Target, a proteinase inhibitor from Pectobacteriaceae: MKQLIIATLLSALSGGCMASSLRLPSAAELSGQWVLSGAEQHCDIRLNTDVLDGTTWKLAGDTACLQKLLPEAPVGWRPTPDGLTLTQADGSAVAFFSRNRDRYEHKLVDGSVRTLKKKA

Starting antibody Fv: VH: QVQLQQSGPRLVRPSQTLSLTCAISGDSITNIFLDWSWIRQSPSRGLEWLGRTYPAFGGGNDYAVSVKSRITVNPDTSRNQFTLQLNSVTPEDTALYYCARTDGRIPGSPFDYWGQGTLVTVSS VL: QSALTQPASVSGSPGQSITISCTGTSSDPETSGVISWYQQHPDKAPKVLLYDDTKRASGVSSRFSGSKSGNTASLTISGLQAEDQADYHCSSGTLRPAYVFGGGTKLTVL

Modelled complex:
């Protein structure tokens, strides 16, 4: 089984205490129906396990909705140890979302946030 | 204590392949929370991230657009190390090369451990 | 040219506070995200000081603090000491490539 590391050299020092271990979700757990949220907008997307290109899988969603929240509408996705990237067809990143438990967050330069969360 | 120890040739001729190795101690190349990067530094371009390898999700790589056509980063689990291969080098690839680690559990995923650096000169 | 802009140099006297800026643009997805800061002494590898805009790495003095306002992150060093003389780099966990660094700032302690 997996053992999780807490109290690493880069552990947060500002009043937080790491009380629990983290587990990486599997690709199957990440696939399915999701909502992209921000600026009071919500876009439904589906993360598929059909391969788009190399290590990138297909993403389906309403292009017009997605373009309201992101620089361009993604058509692919891939997970990484540190989060989840929505991509163009060639695997180039459109937006990287940092993992925070069951939510994935993308912070813009002005501090506003886009959130990916899987539907129940 | 985590340590990254680099090795590889310091002089490479134009058009050849630059190859470097980063040996890991105090940690495992197979740790699913970590990724392992190559970064180079030159006076004209400063620090430049080149690419990474990671074991999670069946293993994967990400590469910088500027070198994507020429770079390969491979893990070697039996030796607990990873390598950089940069093909078709030119004098513009002359730089101080570092390997570095990030931890996906840490917000912002900073490079928390670095190798000692290897100055690679590309010259006739 | 770097997508994150830092001043080429800053200077200060022992005991003073100095601030180093790191500015991205809202139109460049490579500068989106949180900022980390690294200190690099001559002939040494960089060492992480701050991550997630404001959080100090383990063992880093509270004299180092970070902030971010709009598209500009700032590293502040209070109580400047001679050993703070080094290069300072900012980075963003970017969309493409995965990481982007600023051009670096040379801090001179007078």
């Amino acid at each position: 089984m997996k053992q999780l590391i807490i109290a690493t050299l880069l552990s947060a020092l500002s009043g937080g205490c790491m009380a629990s271990s983290l587990r990486l979700p599997s690709a199957a757990e990440l696939s399915g129906q999701w909502v992209l949220s921000g600026a009071e907008q919500h876009c439904d997307i589906r993360l598929n396990t059909d391969v788009l290109d190399g290590t990138t899988w297909k993403l389906a969603g309403d292009t017009a909705c997605l373009q309201k929240l992101l620089p361009e509408a993604p058509v692919g996705w891939r997970p990484t140890p540190d989060g989840l990237t929505l991509t163009q067809a060639d695997g180039s990143a459109v937006a990287f979302f940092s993992r925070n438990r069951d939510r994935y967050e993308h912070k813009l330069v002005d501090g506003s946030v886009r959130t990916l969360k899987k539907k129940a | 204590q985590v340590q990254l120890q680099q090795s590889g040739p310091r002089l490479v001729r134009p058009s050849q392949t630059l190859s470097l190795t980063c040996a890991i101690s105090g940690d495992s190349i197979t740790n699913i929370f970590l990724d392992w990067s190559w970064i180079r530094q030159s006076p004209s371009r400063g620090l430049e991230w080149l690419g990474r390898t990671y074991p999670a999700f069946g293993g994967g790589n990400d590469y910088a657009v500027s070198v994507k056509s020429r770079i390969t980063v491979n893990p070697d689990t039996s030796r607990n190390q990873f390598t950089l291969q940069l093909n078709s080098v030119t004098p513009e690839d002359t730089a101080l090369y570092y390997c570095a680690r990030t931890d996906g559990r840490i917000p912002g995923s900073p490079f928390d451990y670095w190798g000692q650096g290897t100055l690679v000169t590309v010259s006739s | 040219q770097s997508a994150l802009t830092q001043p080429a140099s800053v200077s200060g006297s022992p005991g003073q506070s100095i601030t180093i800026s790191c500015t991205g643009t809202s139109s460049d997805p490579e500068t989106s995200g949180v900022i980390s800061w690294y200190q690099q002494h001559p002939d040494k590898a960089p060492k992480v000081l701050l991550y997630d805009d404001t959080k100090r790495a383990s063992g880093v003095s509270s004299r180092f603090s970070g902030s971010k306002s709009g598209n500009t992150a700032s590293l502040t060093i209070s109580g400047l000491q001679a050993e703070d003389q080094a290069d300072y780099h900012c980075s963003s966990g970017t969309l493409r490539p995965a990481y982007v660094f600023g051009g670096g700032t040379k801090l001179t302690v007078l």

The site ran from target Leu22 to Pro25, across the strand and loop carrying Arg78 to Asp82, and on to the stretches around Phe96 and Lys107. In the starting model, heavy-chain Ile32, Phe33, Tyr54 and Phe57 covered the surface around target Leu24 and Thr80, while heavy-chain Arg52 and Asp62 formed salt bridges with target Asp82 and Arg78, respectively. The light chain met target Ala93, Lys107 and Val109.

Numbering is sequential along each chain and follows no antibody scheme. All structures and binding effects here were computed, and only experiments could confirm them.

## Design 1: heavy-chain Tyr54 and Tyr113

Heavy-chain p.Tyr54Phe with p.Tyr113Arg gave a large predicted loss against the starting parent. Tyr54, in CDR-H2, had rested on target Thr80 and Pro81, whereas Tyr113, in CDR-H3, had no consistent contact. The variant could not be placed reliably, and the missing hydroxyl, the new charge or both could have been responsible.

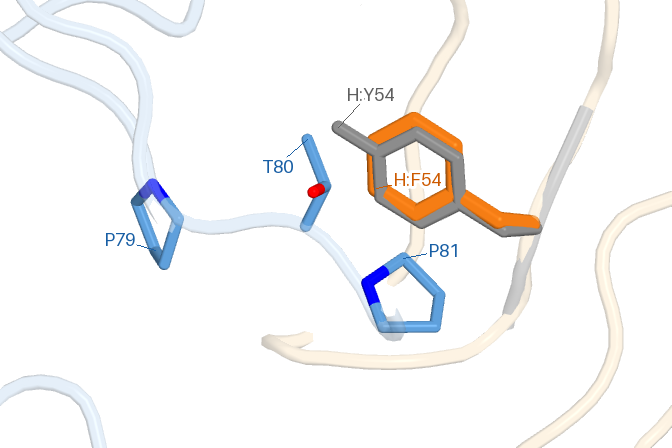
Heavy-chain p.Tyr54Phe overlaid on the parent's pose, with the old side chain gray, the new one orange, and target Pro79, Thr80 and Pro81 blue. In every panel, a dashed line is a polar contact in that particular model; a bond that most other predictions lack is treated as absent in the text.

## Design 2: heavy-chain Gly104 and light-chain Ala57

Pairing heavy-chain p.Gly104Asp with light-chain p.Ala57Tyr was computed to be strongly unfavorable. The CDR-H3 glycine had grazed target Pro81, Asp82 and Arg99, while the CDR-L2 alanine had no regular partner. A carboxylate beside Asp82 might have brought crowding and repulsion, but no dependable pose emerged and neither mutation was tested alone.

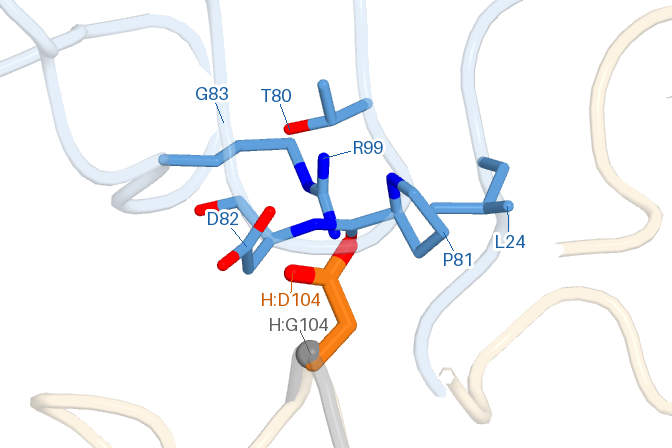
Heavy-chain p.Gly104Asp overlaid on the parent's pose near target Pro81, Asp82 and Arg99.

## Design 3: heavy-chain Tyr113

Heavy-chain p.Tyr113Phe left predicted binding essentially unchanged, and the parent stayed. Neither ring engaged the target consistently, so the hydroxyl appeared dispensable.

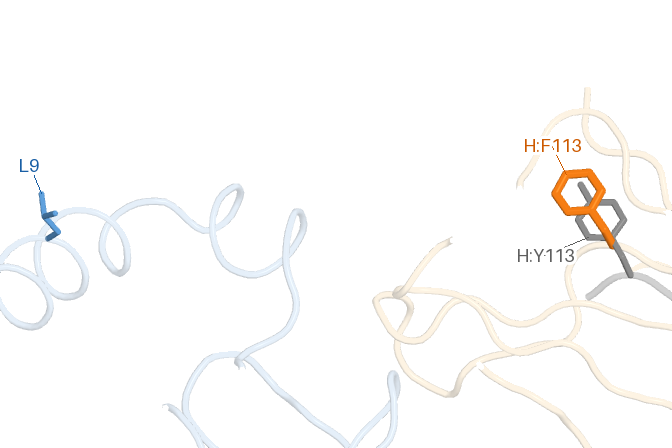
Heavy-chain p.Tyr113Phe with target Leu9.

## Design 4: heavy-chain Tyr54

A large predicted loss followed heavy-chain p.Tyr54Ala. Alanine removed the ring that had lain against target Thr80 and Pro81, and the complex became uncertain. Aromatic faces stack well on proline, and a methyl group probably could not fill that role.

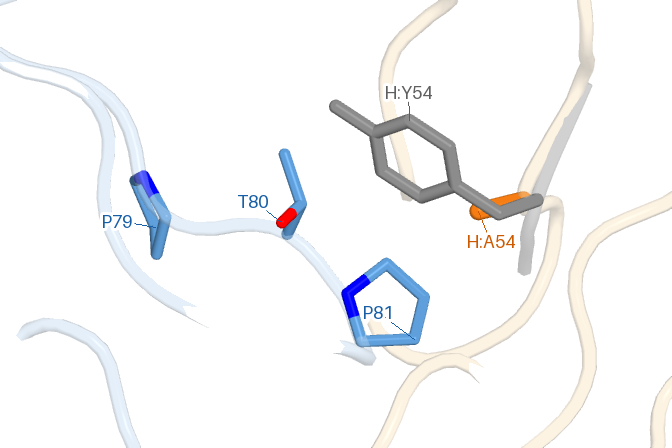
Heavy-chain p.Tyr54Ala overlaid on the parent's pose beside target Pro79, Thr80 and Pro81.

## Design 5: light-chain Arg96

Light-chain p.Arg96Ser was computed to be unfavorable. The CDR-L3 arginine had leaned on target Ala93, a packing contact that serine may have been too short to keep. With no reliable model of the variant complex, that explanation remained tentative.

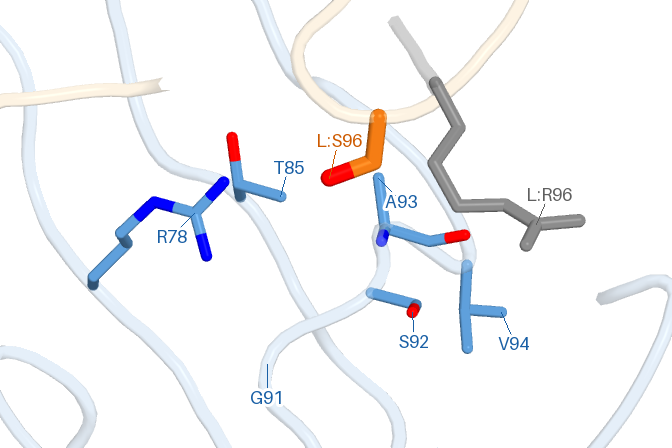
Light-chain p.Arg96Ser overlaid on the parent's pose near target Arg78, Ser92, Ala93 and Val94.

## Design 6: heavy-chain Tyr54

Heavy-chain p.Tyr54Met produced a large predicted loss. No convincing binding arrangement remained once a flexible chain replaced the ring over target Thr80 and Pro81. Together with the alanine result, this suggested that hydrophobicity alone was insufficient, and that tyrosine's shape, hydroxyl or both mattered.

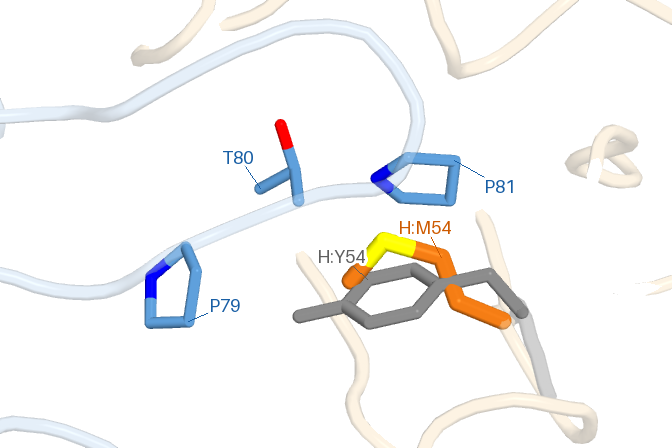
Heavy-chain p.Tyr54Met overlaid on the parent's pose beside target Pro79, Thr80 and Pro81.

## Design 7: heavy-chain Phe57 and Pro107

Heavy-chain p.Phe57Tyr with p.Pro107Leu gave a predicted gain, and this design became the parent. Phe57, in CDR-H2, had contacted target Leu24, Leu30, Pro79 and Thr80. Tyrosine gave up Leu30, added Pro25 and Pro81, and hydrogen-bonded to the Pro25 backbone, plausibly suiting a nonpolar patch with a polar rim.

In CDR-H3, Leu107 brushed target Ser98, where proline had made no lasting contact. The pose also shifted, and heavy-chain Tyr54 acquired a hydrogen bond to target Arg78. The two mutations' contributions could not be separated.

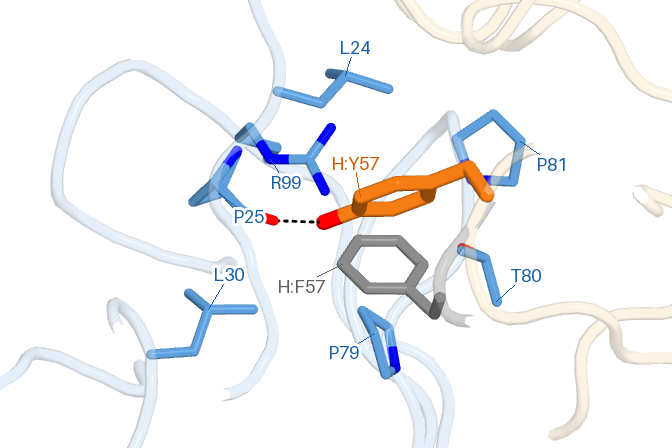
Heavy-chain p.Phe57Tyr, with the earlier binder overlaid on the new pose, among target Leu24, Pro25, Leu30 and Pro79 to Pro81.

## Design 8: heavy-chain Phe33 and Tyr57

Together, heavy-chain p.Phe33Trp and p.Tyr57Arg were computed to be highly unfavorable. Phe33, in CDR-H1, had lain along target Leu22, Arg23 and Leu24, with Tyr57 also meeting Leu24. A bulkier ring or a charge on this largely nonpolar surface could have disrupted the fit, but the variant's placement was uncertain and neither mutation could be singled out.

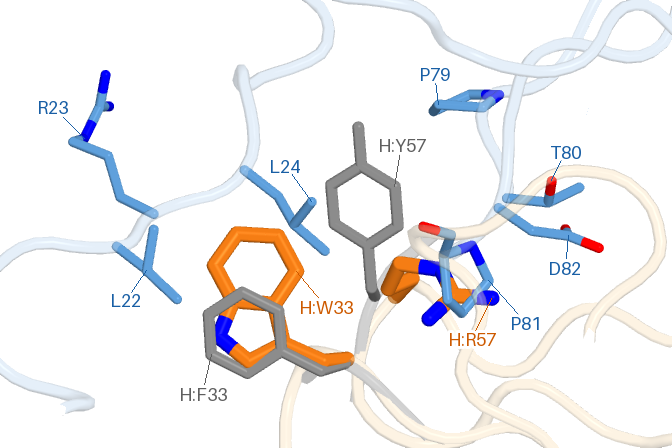
Heavy-chain p.Phe33Trp and p.Tyr57Arg overlaid on the parent's pose near target Leu22 to Leu24 and Pro79 to Asp82.

## Design 9: light-chain Gly93

Light-chain p.Gly93Leu brought a large predicted gain and was carried forward. Glycine had made no stable contact from this CDR-L3 position, whereas leucine reached target Phe96. The pose shifted, and light-chain Val34 settled back against target Lys107. Covering the aromatic ring with a branched hydrocarbon probably supplied much of the benefit.

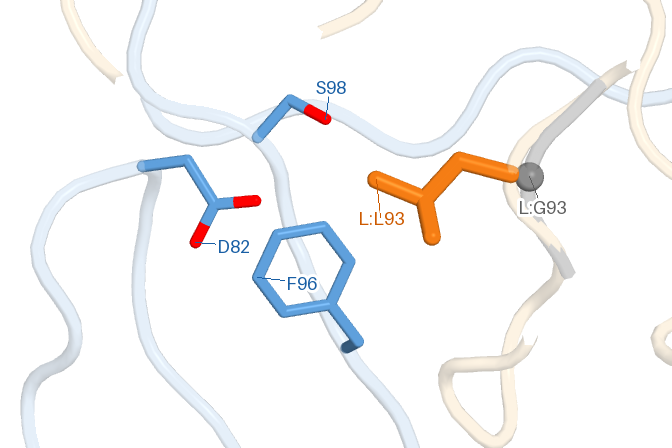
Light-chain p.Gly93Leu with target Asp82, Phe96 and Ser98.

## Design 10: heavy-chain Ala56

Heavy-chain p.Ala56Phe was computed to be neutral and was not kept. Neither side chain found a steady partner from this CDR-H2 position, so the added hydrophobic surface apparently went unused.

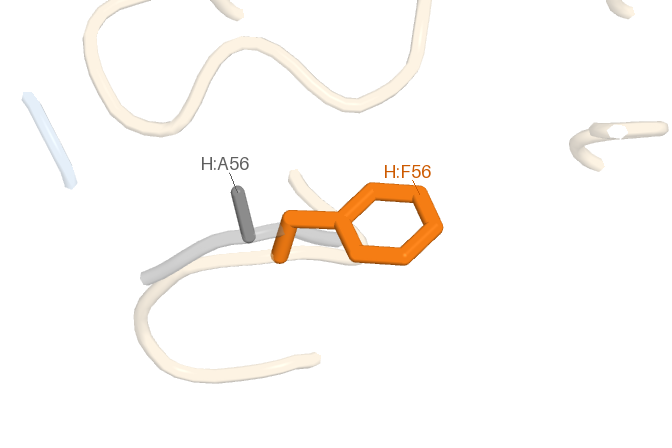
Heavy-chain p.Ala56Phe, with no target residue close enough to show.

## Design 11: heavy-chain Tyr57

With heavy-chain p.Tyr57Gly, the predicted loss was large. Tyrosine's broad packing and its hydrogen bond to target Pro25 gave way to glancing contacts with Thr55 and Pro79. Heavy-chain Ala56 now met target Pro81, apparently too little compensation for the ring.

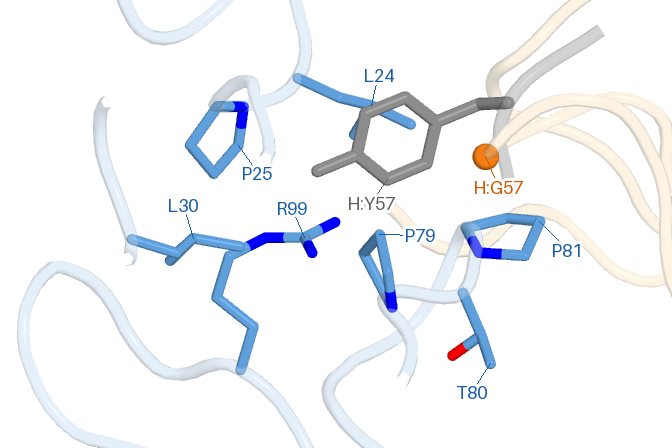
Heavy-chain p.Tyr57Gly with target Leu24, Pro25 and Pro79 to Pro81.

## Design 12: light-chain Ser26

Light-chain p.Ser26Asn made no appreciable predicted difference, so the parent stood. Both residues only skimmed target Val109, consistent with a tolerant CDR-L1 position at the edge of the interface.

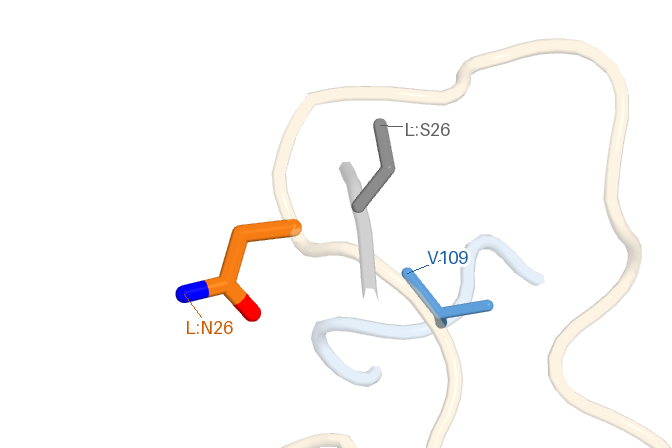
Light-chain p.Ser26Asn near target Val109.

## Design 13: heavy-chain Tyr57

Heavy-chain p.Tyr57Ser was computed to be strongly unfavorable. Serine retained target Pro79 but lost Leu24, Pro25, Thr80 and Pro81. A hydroxyl seemed of little use without the ring to fill the space and carry it to the Pro25 backbone.

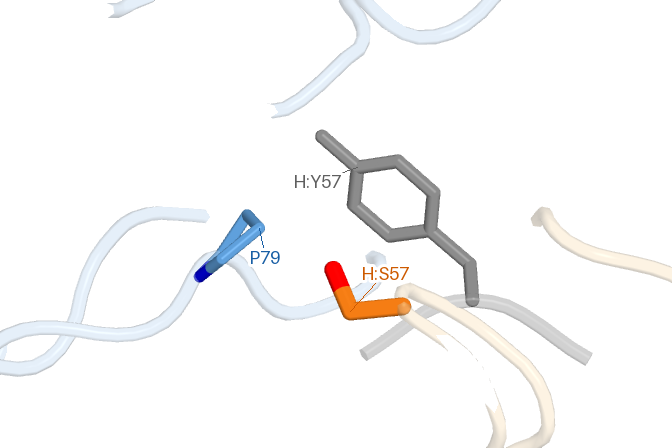
Heavy-chain p.Tyr57Ser beside target Pro79, with the parent overlaid on the variant's pose.

## Design 14: heavy-chain Phe33

Predicted binding held about level with heavy-chain p.Phe33Tyr, which was not retained. In the parent, phenylalanine lay along target Ser21 through Leu24. Tyrosine kept the Leu24 contact and hydrogen-bonded to the Leu22 backbone, perhaps an even trade of packing for a polar interaction.

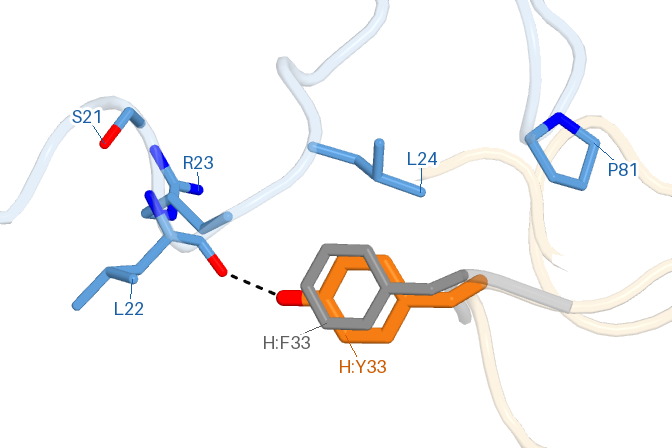
Heavy-chain p.Phe33Tyr with target Ser21 to Leu24 and Pro81.

## Design 15: light-chain Thr31

Light-chain p.Thr31Leu was computed to be favorable, making this design the parent. The CDR-L1 residue sat against target Val109 both before and after, so no new partner explained the result. A larger, wholly nonpolar side chain may simply have matched valine better.

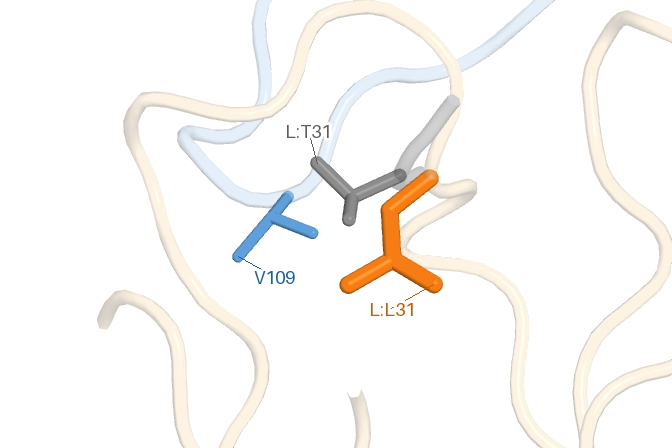
Light-chain p.Thr31Leu beside target Val109.

## Design 16: light-chain Leu95

Light-chain p.Leu95Arg led to a large predicted loss. The CDR-L3 leucine had nestled among target Pro71, Ala95 and His106. Arginine preserved the backbone hydrogen bond with target Phe96, but gave up that packing and brought its charge near target Arg114, probably a repulsive pairing.

Elsewhere, heavy-chain Leu107 lost contact with target Asn100, and light-chain Pro29 and Ser32 lost their hydrogen bonds to target His106 and Lys107, respectively.

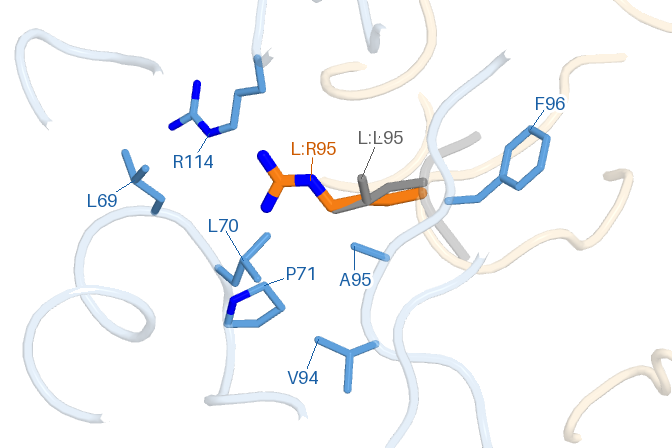
Light-chain p.Leu95Arg among target Pro71, Ala95, Phe96 and Arg114.

## The resulting interface

Design 15 ranked best overall: VH: QVQLQQSGPRLVRPSQTLSLTCAISGDSITNIFLDWSWIRQSPSRGLEWLGRTYPAYGGGNDYAVSVKSRITVNPDTSRNQFTLQLNSVTPEDTALYYCARTDGRILGSPFDYWGQGTLVTVSS VL: QSALTQPASVSGSPGQSITISCTGTSSDPELSGVISWYQQHPDKAPKVLLYDDTKRASGVSSRFSGSKSGNTASLTISGLQAEDQADYHCSSLTLRPAYVFGGGTKLTVL

It carried heavy-chain p.Phe57Tyr and p.Pro107Leu with light-chain p.Thr31Leu and p.Gly93Leu. Its interface was modelled with confidence, and its predicted gain over the start was large.

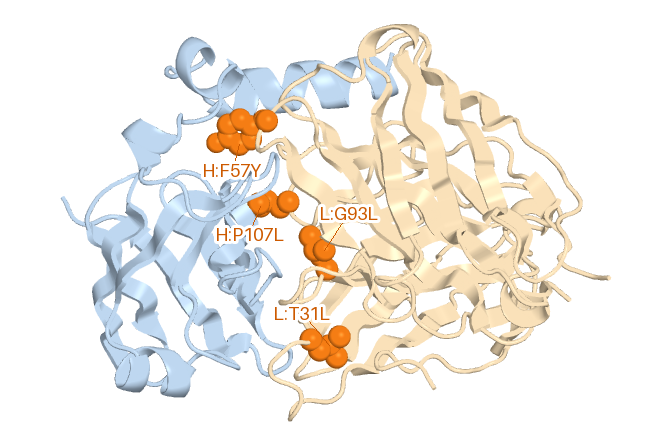
The final complex, with the target pale blue, the binder pale orange and side chains differing from the start as orange spheres.

For this target, the predictions favored tyrosines at heavy-chain 54 and 57, combining packing around target Thr80 and Pro81 with hydrogen bonds to Arg78 and the Pro25 backbone. Heavy-chain 33 accepted phenylalanine or tyrosine against target Leu24. The salt bridges from heavy-chain Arg52 and Asp62 were present in the final model but were never tested.

On the light chain, the predictions favored leucines facing nonpolar target surface: position 93 on Phe96, 31 on Val109, and 95 among Pro71, Ala95 and His106. Arginine was preferred to serine at light-chain 96.

They argued against small residues at heavy-chain 57, alanine or methionine at heavy-chain 54, and arginine at light-chain 95, near target Arg114. Single mutations at positions that made little or no contact either before or after left predicted binding about where it was.